Nanobody variants against an IS630 family transposase from Hymenobacter

Target sequence: MEQVLDLYEQPYDADYPVVCLDESPKQLLDYEHFVTSTGQRCRDSAYVRRGVVELFVATEPLRGWRCLSVETDHKAATWVHFVARQLDTTYRAAKKVRWVMDNLSTHKLSFFYAHFPPAVAQAYVQRMEIVYTPAHGSWLNMAEIEFSVLSRQVLDQPFTTTEQVRRVVAQWQDRQNARPKPRNWQFKTADARIKLVKLYPTI

Starting nanobody, numbered sequentially rather than by an antibody scheme: QWQLVESGGGLVQAGGSLRLSCTASGFTISDFHTGWYRQTAGNEREWVAFITIYGYTFYADSVKGRFTISRDNAKNTVYLQMNSLKPEDTAVYYCAARDRRTGKSSWGQGTPVTVSS

Predicted starting complex, target first:
């Protein structure tokens, strides 16, 4: 917990970005139609499920930046390649990316060695570190704020296909990044410890 | 039906240059991470160079500054430009394309390179 708060208190540094990562599912939906005995077409109020997509986000709260990807799963391979893409593109020039994410079994730097030649995997791993959020500390991951805003503004409606979701997510990302609004952490580390003890006595 | 074919190998004097080609058929090579490997008799395959789908490149220390990996999407081909060749670069060279979803690699048949002193 304290390591995460200490990262957020640091000033913005493009050479050592603090990047929050999270995944969120989105259910694909459609709805049924039926015809009455008189031949009228009616829309059933029930939805038919068409599968699940997985939204990946990497966000820099201190910069007001995000990158989203719409994936078909949240397996270790998908996570590894999402992170590698960020290092190849957005963070090509960064000296070391400091990741904030939850401690899922898929969130291990060792998986890079399963998906790249050893020297390539080492090159990626040397440019990163992970600071895990605590077991009940999902609110410490500012990626949750990004998903909440994305959901409210764009995804709070049904989508039938992965490509529909990709299109609207990409448009939203581009709008947000064109007008970045850096987010400062609201609490100092000491203040957050006091408030957390009151809210979560067993932490 | 999915194939990778290497070409451009041969005999060259030390200090010379060769360009190896790896042409894909049955699939689009730019959708895959692609690498070059080499193997000498009695040894395991050694990684040489790697290009990601986003065009970022990596090199083994033994070839940095002498070898360049590149991709031509219009020709569905990945290249290895080998300059300042040394006798220790003598090997059979293989290209490989890696499927990100399954982790499986497709390999070419190899092209021999001999660097004489």

All structures and binding outcomes here came from computational prediction, and none was measured.

1. After p.Arg100Ser in CDR3, the binder showed a predicted loss in affinity relative to the running best, which was still the starting design. Arg100 had rested against target His81, and serine kept that contact while adding a hydrogen bond from its backbone. Elsewhere, however, binder Arg98 lost its packing and hydrogen bond with target His115, and binder Tyr56 came away from target Arg92. Those losses probably outweighed the local gain, and the substitution was dropped.

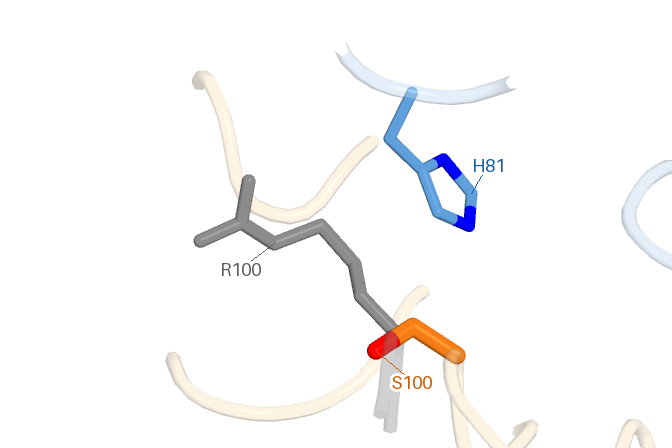
Close-up of p.Arg100Ser with target His81, showing the old side chain in gray, the new one in orange and the target in blue. Dashes in these pictures mark polar contacts in a single prediction; a bond that most other predictions lack is treated as absent in the text.

2. In the p.Thr52Pro variant, altered in CDR2, the binder's modelled hold on the target was stronger. Thr52 had hydrogen-bonded to target Asp88, whereas proline only grazed Asp88 and Tyr124, and binder Arg98 lost its grip on target His115. In exchange, binder His33 and Tyr54 settled against target His81, with Tyr54 also bonding to its backbone. Proline restricts the main chain, so it may have helped by shaping the loop and positioning its neighbours. This variant became the running best.

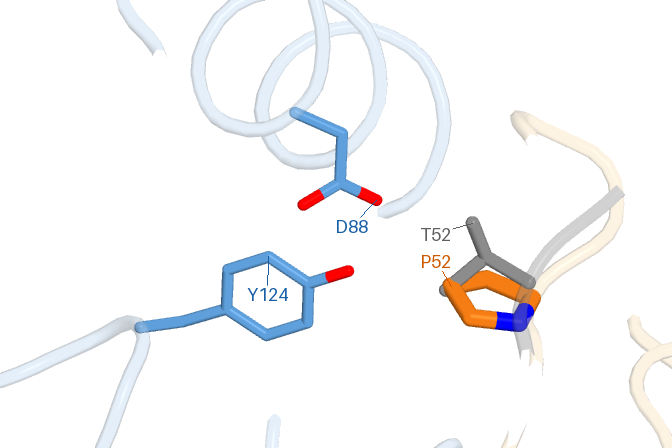
The p.Thr52Pro substitution beside target Asp88 and Tyr124.

3. Placing p.Arg100Lys in the binder produced predicted binding about equivalent to that of the running best. In this background, Arg100 lay against target His81 and made a backbone hydrogen bond to it. Lysine, also long and positively charged, kept only the packing, which suggested that the bond contributed little. Arginine stayed.

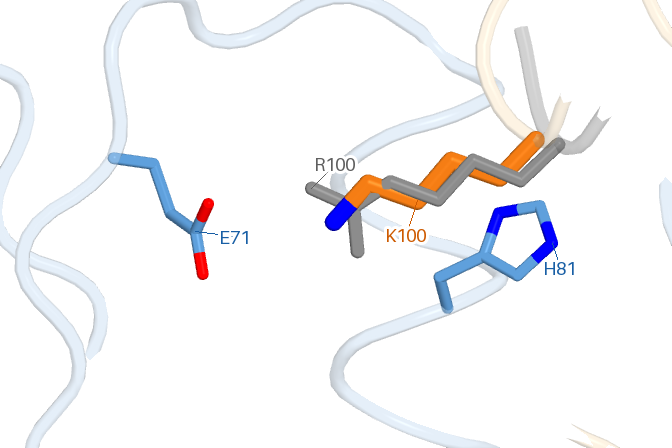
The p.Arg100Lys substitution with target Glu71 and His81.

4. The binder with p.Thr102Leu in CDR3 was expected to bind less avidly than the running best. Thr102 had just brushed target His115, and leucine found no stable partner. Binder Arg98 regained its interactions with His115, but binder Tyr54 lost its hydrogen bond to the backbone of target His81 and its packing on His81 and Ala84. A small shift of the whole binder may have favored CDR3 at the expense of CDR2. Threonine was kept.

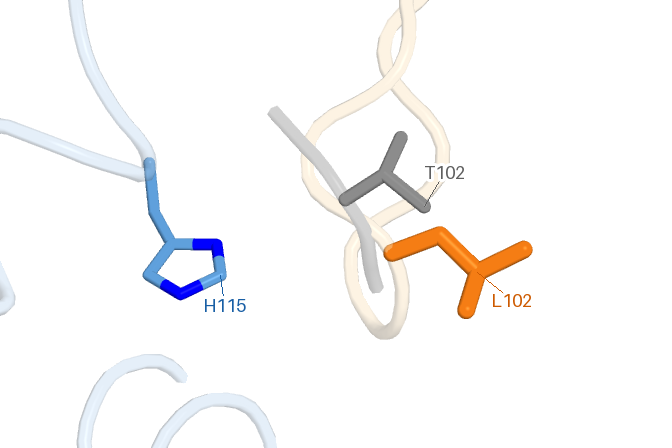
The p.Thr102Leu substitution near target His115.

5. After p.Tyr56Asp in CDR2, the binder's computed affinity fell below that of the running best. The tyrosine had lain across target Asp88 and Arg92, and aspartate replaced this with a salt bridge to Arg92. Binder Pro52 gained contact with target Asp88, while binder Tyr54 traded target His81 and Ala84 for Thr89. Putting a negative charge near Asp88, together with that rearrangement, plausibly cost more than the salt bridge returned. The substitution was not retained.

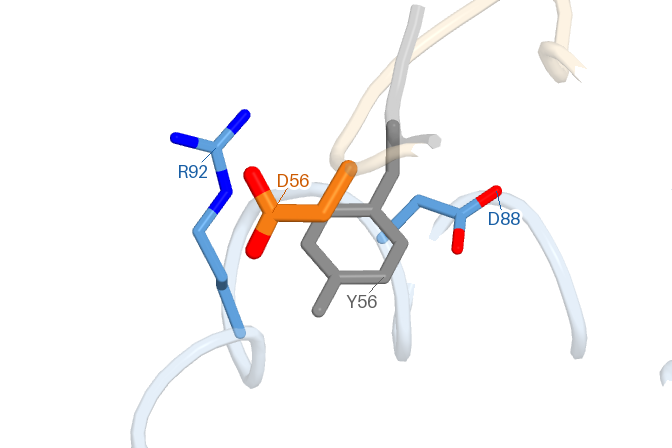
The p.Tyr56Asp substitution with target Asp88 and Arg92.

6. In the p.Tyr56Ser variant, the predicted hold on the target was stronger than in the running best. Serine gave up the contact with target Arg92 but stayed against Asp88 and formed a hydrogen bond to it. A small, neutral hydroxyl donor apparently suited this carboxylate better than either a bulky ring or another acid. The running best now carried Pro52 and Ser56.

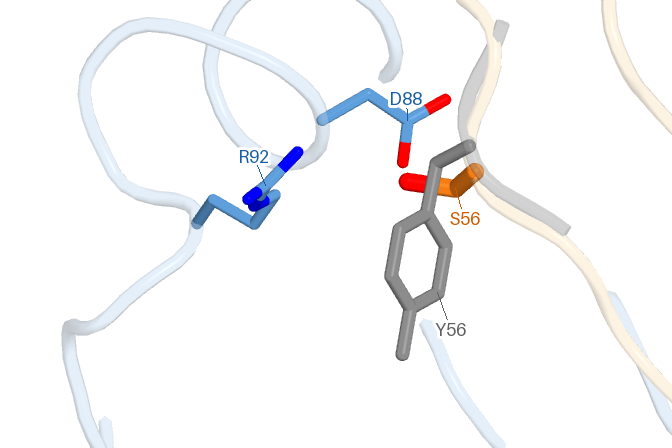
The p.Tyr56Ser substitution with target Asp88 and Arg92.

7. Compared with the running best, p.Tyr54Lys in the binder's CDR2 produced far looser predicted binding. Tyr54 had leaned on target Arg85 and Asp88. The lysine variant could not be placed on the target with confidence, so its contacts were unknown. Losing a broad ring against the helix and bringing a positive charge near Arg85 were both possible causes. Tyrosine remained.

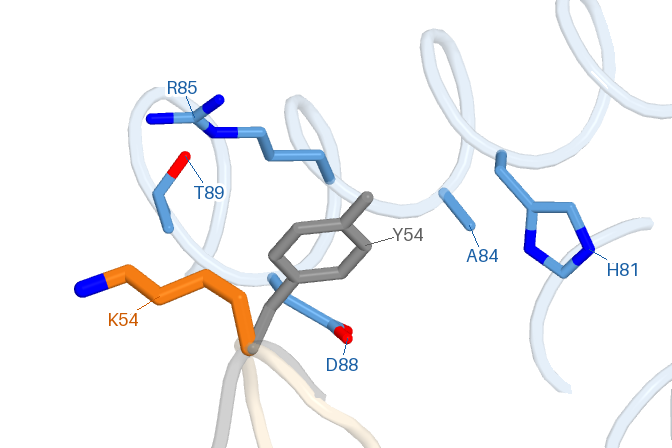
The p.Tyr54Lys variant laid onto the earlier design's pose, with target His81, Ala84, Arg85, Asp88 and Thr89.

8. The binder with p.Arg98Trp in CDR3 was predicted to bind far less avidly than the running best. Arg98 had made only glancing contact with target Ala114 and His115, and tryptophan made no lasting contact at all. So small a change in contacts did not explain so large a drop, although the bulky ring might have disturbed the loop's shape. The substitution was discarded.

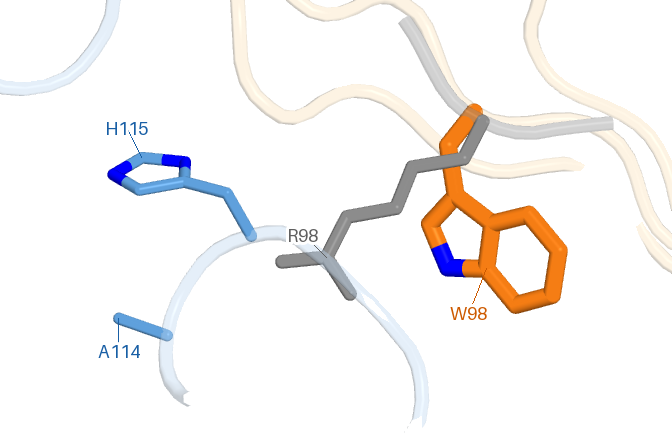
The p.Arg98Trp substitution near target Ala114 and His115.

9. After p.Phe58Trp in CDR2, the binder showed a modelled loss in affinity against the running best. Either ring sat on target Val120, Ala123 and Tyr124, so the contacts alone gave no reason. The larger indole may simply have fitted this hydrophobic helix face less comfortably. Phenylalanine was retained.

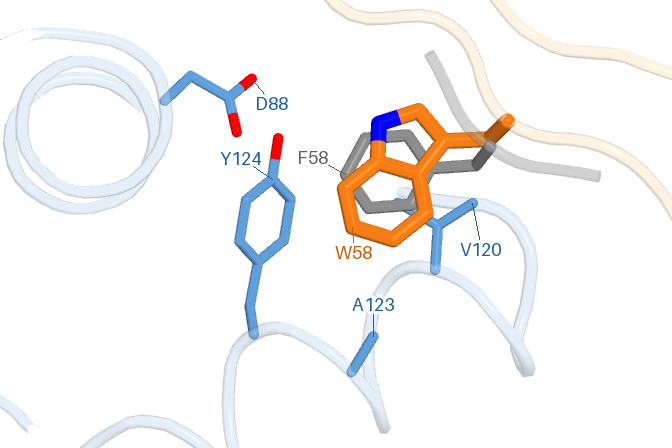
The p.Phe58Trp substitution with target Asp88, Val120, Ala123 and Tyr124.

10. In the p.Phe50Leu variant, also in CDR2, the binder's computed hold was weaker. Phe50 had covered target Phe116, Pro117 and Val120, where a loop runs into a helix. Leucine still reached Pro117 and Val120 but missed Phe116. Hydrophobicity alone seemed insufficient without the aromatic ring's reach, and the running best was unchanged.

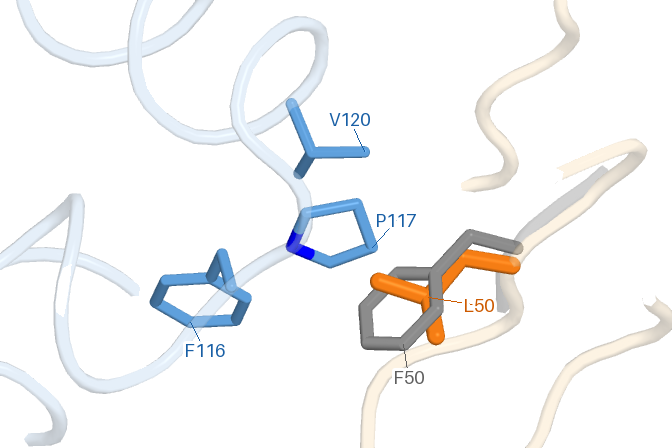
The p.Phe50Leu substitution with target Phe116, Pro117 and Val120.

11. Introducing p.Pro52His into the binder produced much looser predicted binding than the running best. Proline had only skimmed target Asp88 and Tyr124, and the histidine variant gave no reliable bound arrangement. Histidine may have been too large for the site, and like the earlier threonine it lacked proline's backbone constraint. Pro52 was kept.

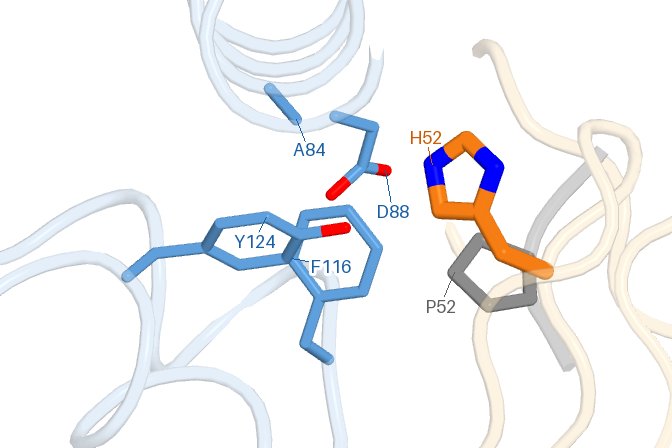
The p.Pro52His substitution with target Ala84, Asp88, Phe116 and Tyr124.

12. The binder with p.Ser105Asp in CDR3 was expected to bind more avidly than the running best. Neither serine nor aspartate touched the target consistently, but the backbone of binder Arg100 gained hydrogen bonds to target His81 and His115. The effect therefore looked indirect, perhaps because the acid steadied an arginine-rich loop in a useful shape. Asp105 joined Pro52 and Ser56 in the running best.

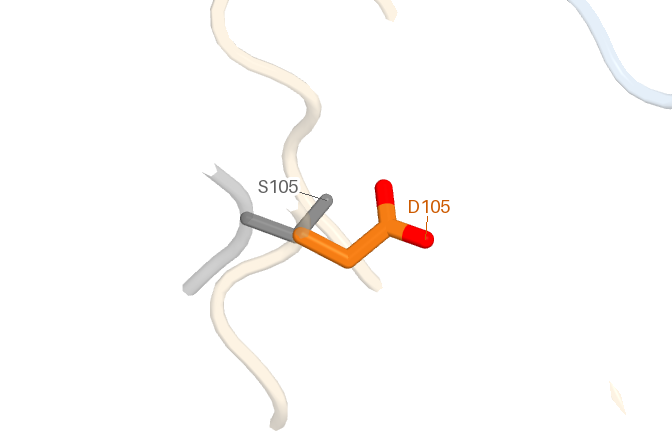
The p.Ser105Asp substitution, with no target residue close enough to be drawn.

13. After p.Phe58Tyr, the binder's predicted affinity was roughly on a par with the running best. Tyrosine preserved the packing on target Val120, Ala123 and Tyr124 and added a hydrogen bond to Asp88. That bond may only have repaid the cost of stripping water from the hydroxyl, especially as binder Ser56 already offered Asp88 a partner. Phe58 stayed.

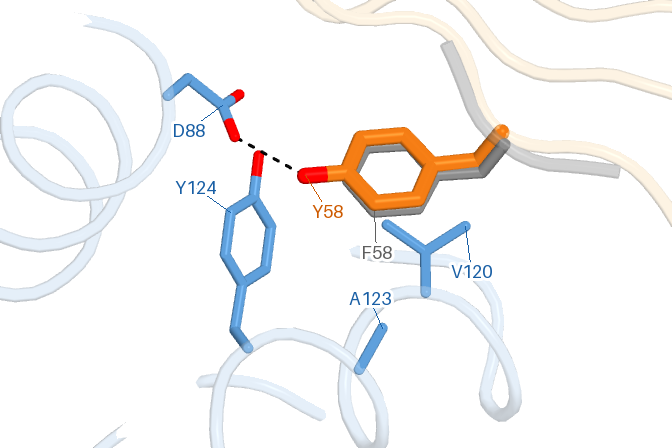
The p.Phe58Tyr substitution with target Asp88, Val120, Ala123 and Tyr124.

14. In the p.Arg98Gln variant, the modelled hold on the target was weaker than in the running best. Arginine had lightly touched target His115, Phe116 and Pro117, and glutamine touched His81 and His115 just as lightly. Meanwhile, binder Arg100 lost its backbone hydrogen bonds to those histidines. Taken with the tryptophan result, this suggested that Arg98 supported the conformation of CDR3, and it was left in place.

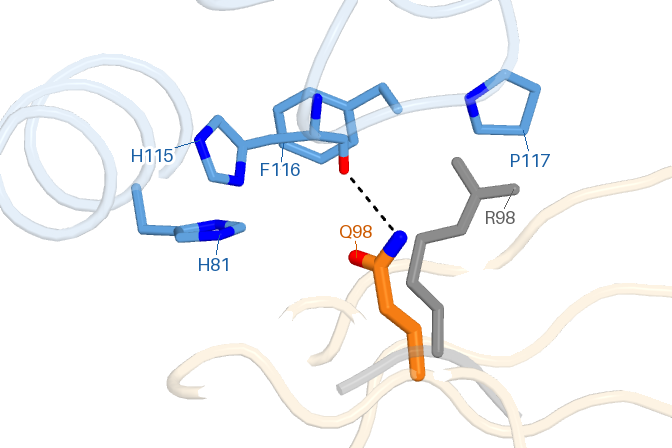
The p.Arg98Gln substitution with target His81, His115, Phe116 and Pro117.

15. Relative to the running best, p.His33Tyr in the binder's CDR1 produced looser computed binding. Tyrosine kept a hydrogen bond to target His81 and contact with Phe116, but no longer packed against His81. Binder Tyr54 exchanged target Asp88 for Thr89, and binder Arg100 lost its backbone bonds to target His81 and His115, though its side chain now bonded to His81. The longer ring probably nudged the neighbouring loops out of position. His33 was retained.

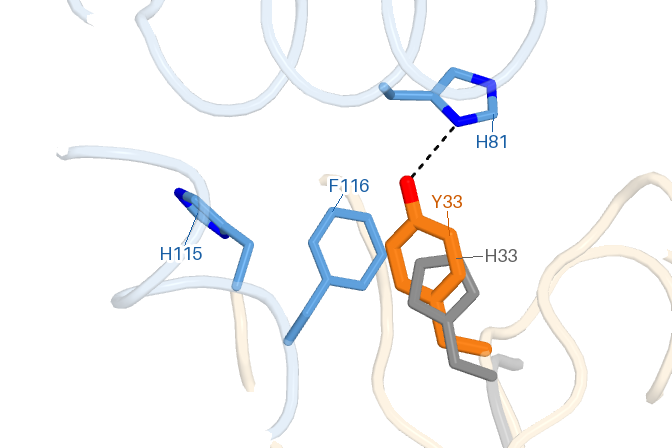
The p.His33Tyr substitution with target His81, His115 and Phe116.

16. The binder with p.Arg100Ser, now made alongside Pro52, Ser56 and Asp105, was expected to bind about as avidly as the running best. Arg100's packing on target His81 and backbone bonds to His81 and His115 gave way to faint contact with Ala77 and His115. Binder His33 also let go of His81. The contacts did not explain why this was tolerated, but the contrast with round 1 suggested that the cost of a substitution depended on its background. Serine was not carried forward.

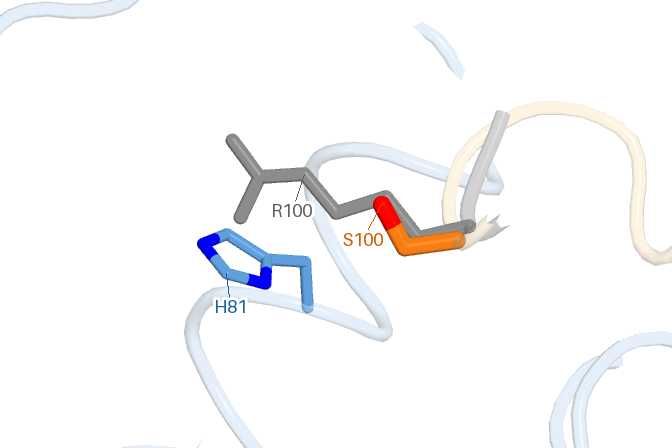
The p.Arg100Ser substitution beside target His81.

17. In that same running best, p.Arg100Lys produced approximately equivalent predicted binding. Lysine kept the packing on target His81 and the backbone hydrogen bond to His115, while losing the one to His81. As in round 3, that bond appeared dispensable, and the running best stood.

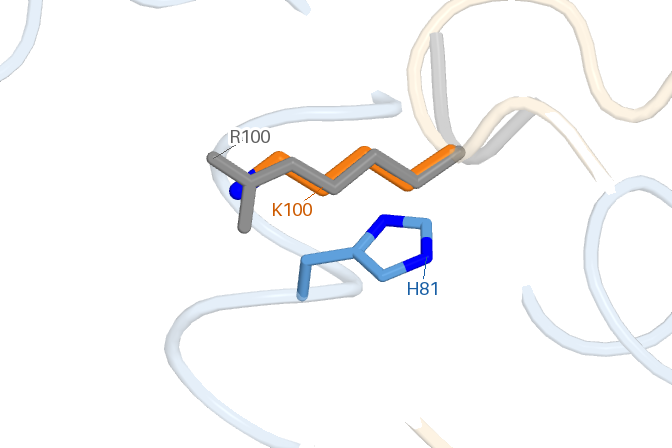
The p.Arg100Lys substitution beside target His81.

The best design overall came from round 12 and combined p.Thr52Pro, p.Tyr56Ser and p.Ser105Asp. It was predicted to bind far better than the starting design, and its interface was modelled with confidence.

Final sequence: QWQLVESGGGLVQAGGSLRLSCTASGFTISDFHTGWYRQTAGNEREWVAFIPIYGSTFYADSVKGRFTISRDNAKNTVYLQMNSLKPEDTAVYYCAARDRRTGKDSWGQGTPVTVSS

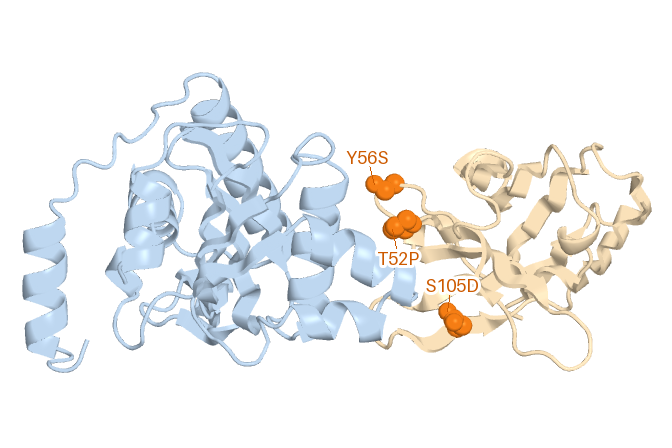
The whole final complex, with the target in pale blue, the binder in pale orange and the side chains that differ from the start as orange spheres.

Against this target, the predictions favored aromatic cover over the hydrophobic stretch from Phe116 to Tyr124. Binder Phe50 lay on target Phe116, Pro117 and Val120, and binder Phe58 on Val120, Ala123 and Tyr124, where tyrosine served about equally well. The binder's framework residue Trp47 covered target Pro117, Ala119 and Val120, although it was never varied. Along the target's more polar helix, the preferred binder residues were His33 against His81, Tyr54 against Arg85 and Asp88, and a small hydrogen-bond donor, Ser56, facing Asp88.

The predictions also favored binder residues that made little or no contact and probably shaped the loops: proline at 52, arginine at 98, threonine at 102 and aspartate at 105. Binder position 100 bonded to the target's histidines through its backbone and accepted arginine, lysine or serine in the final background. The binder changes to avoid, on this evidence, were larger rings at 33 and 58, bulky replacements at 52, 98 and 102, glutamine at 98, loss of the aromatic ring at 50 or 54, and an acid at 56 beside target Asp88.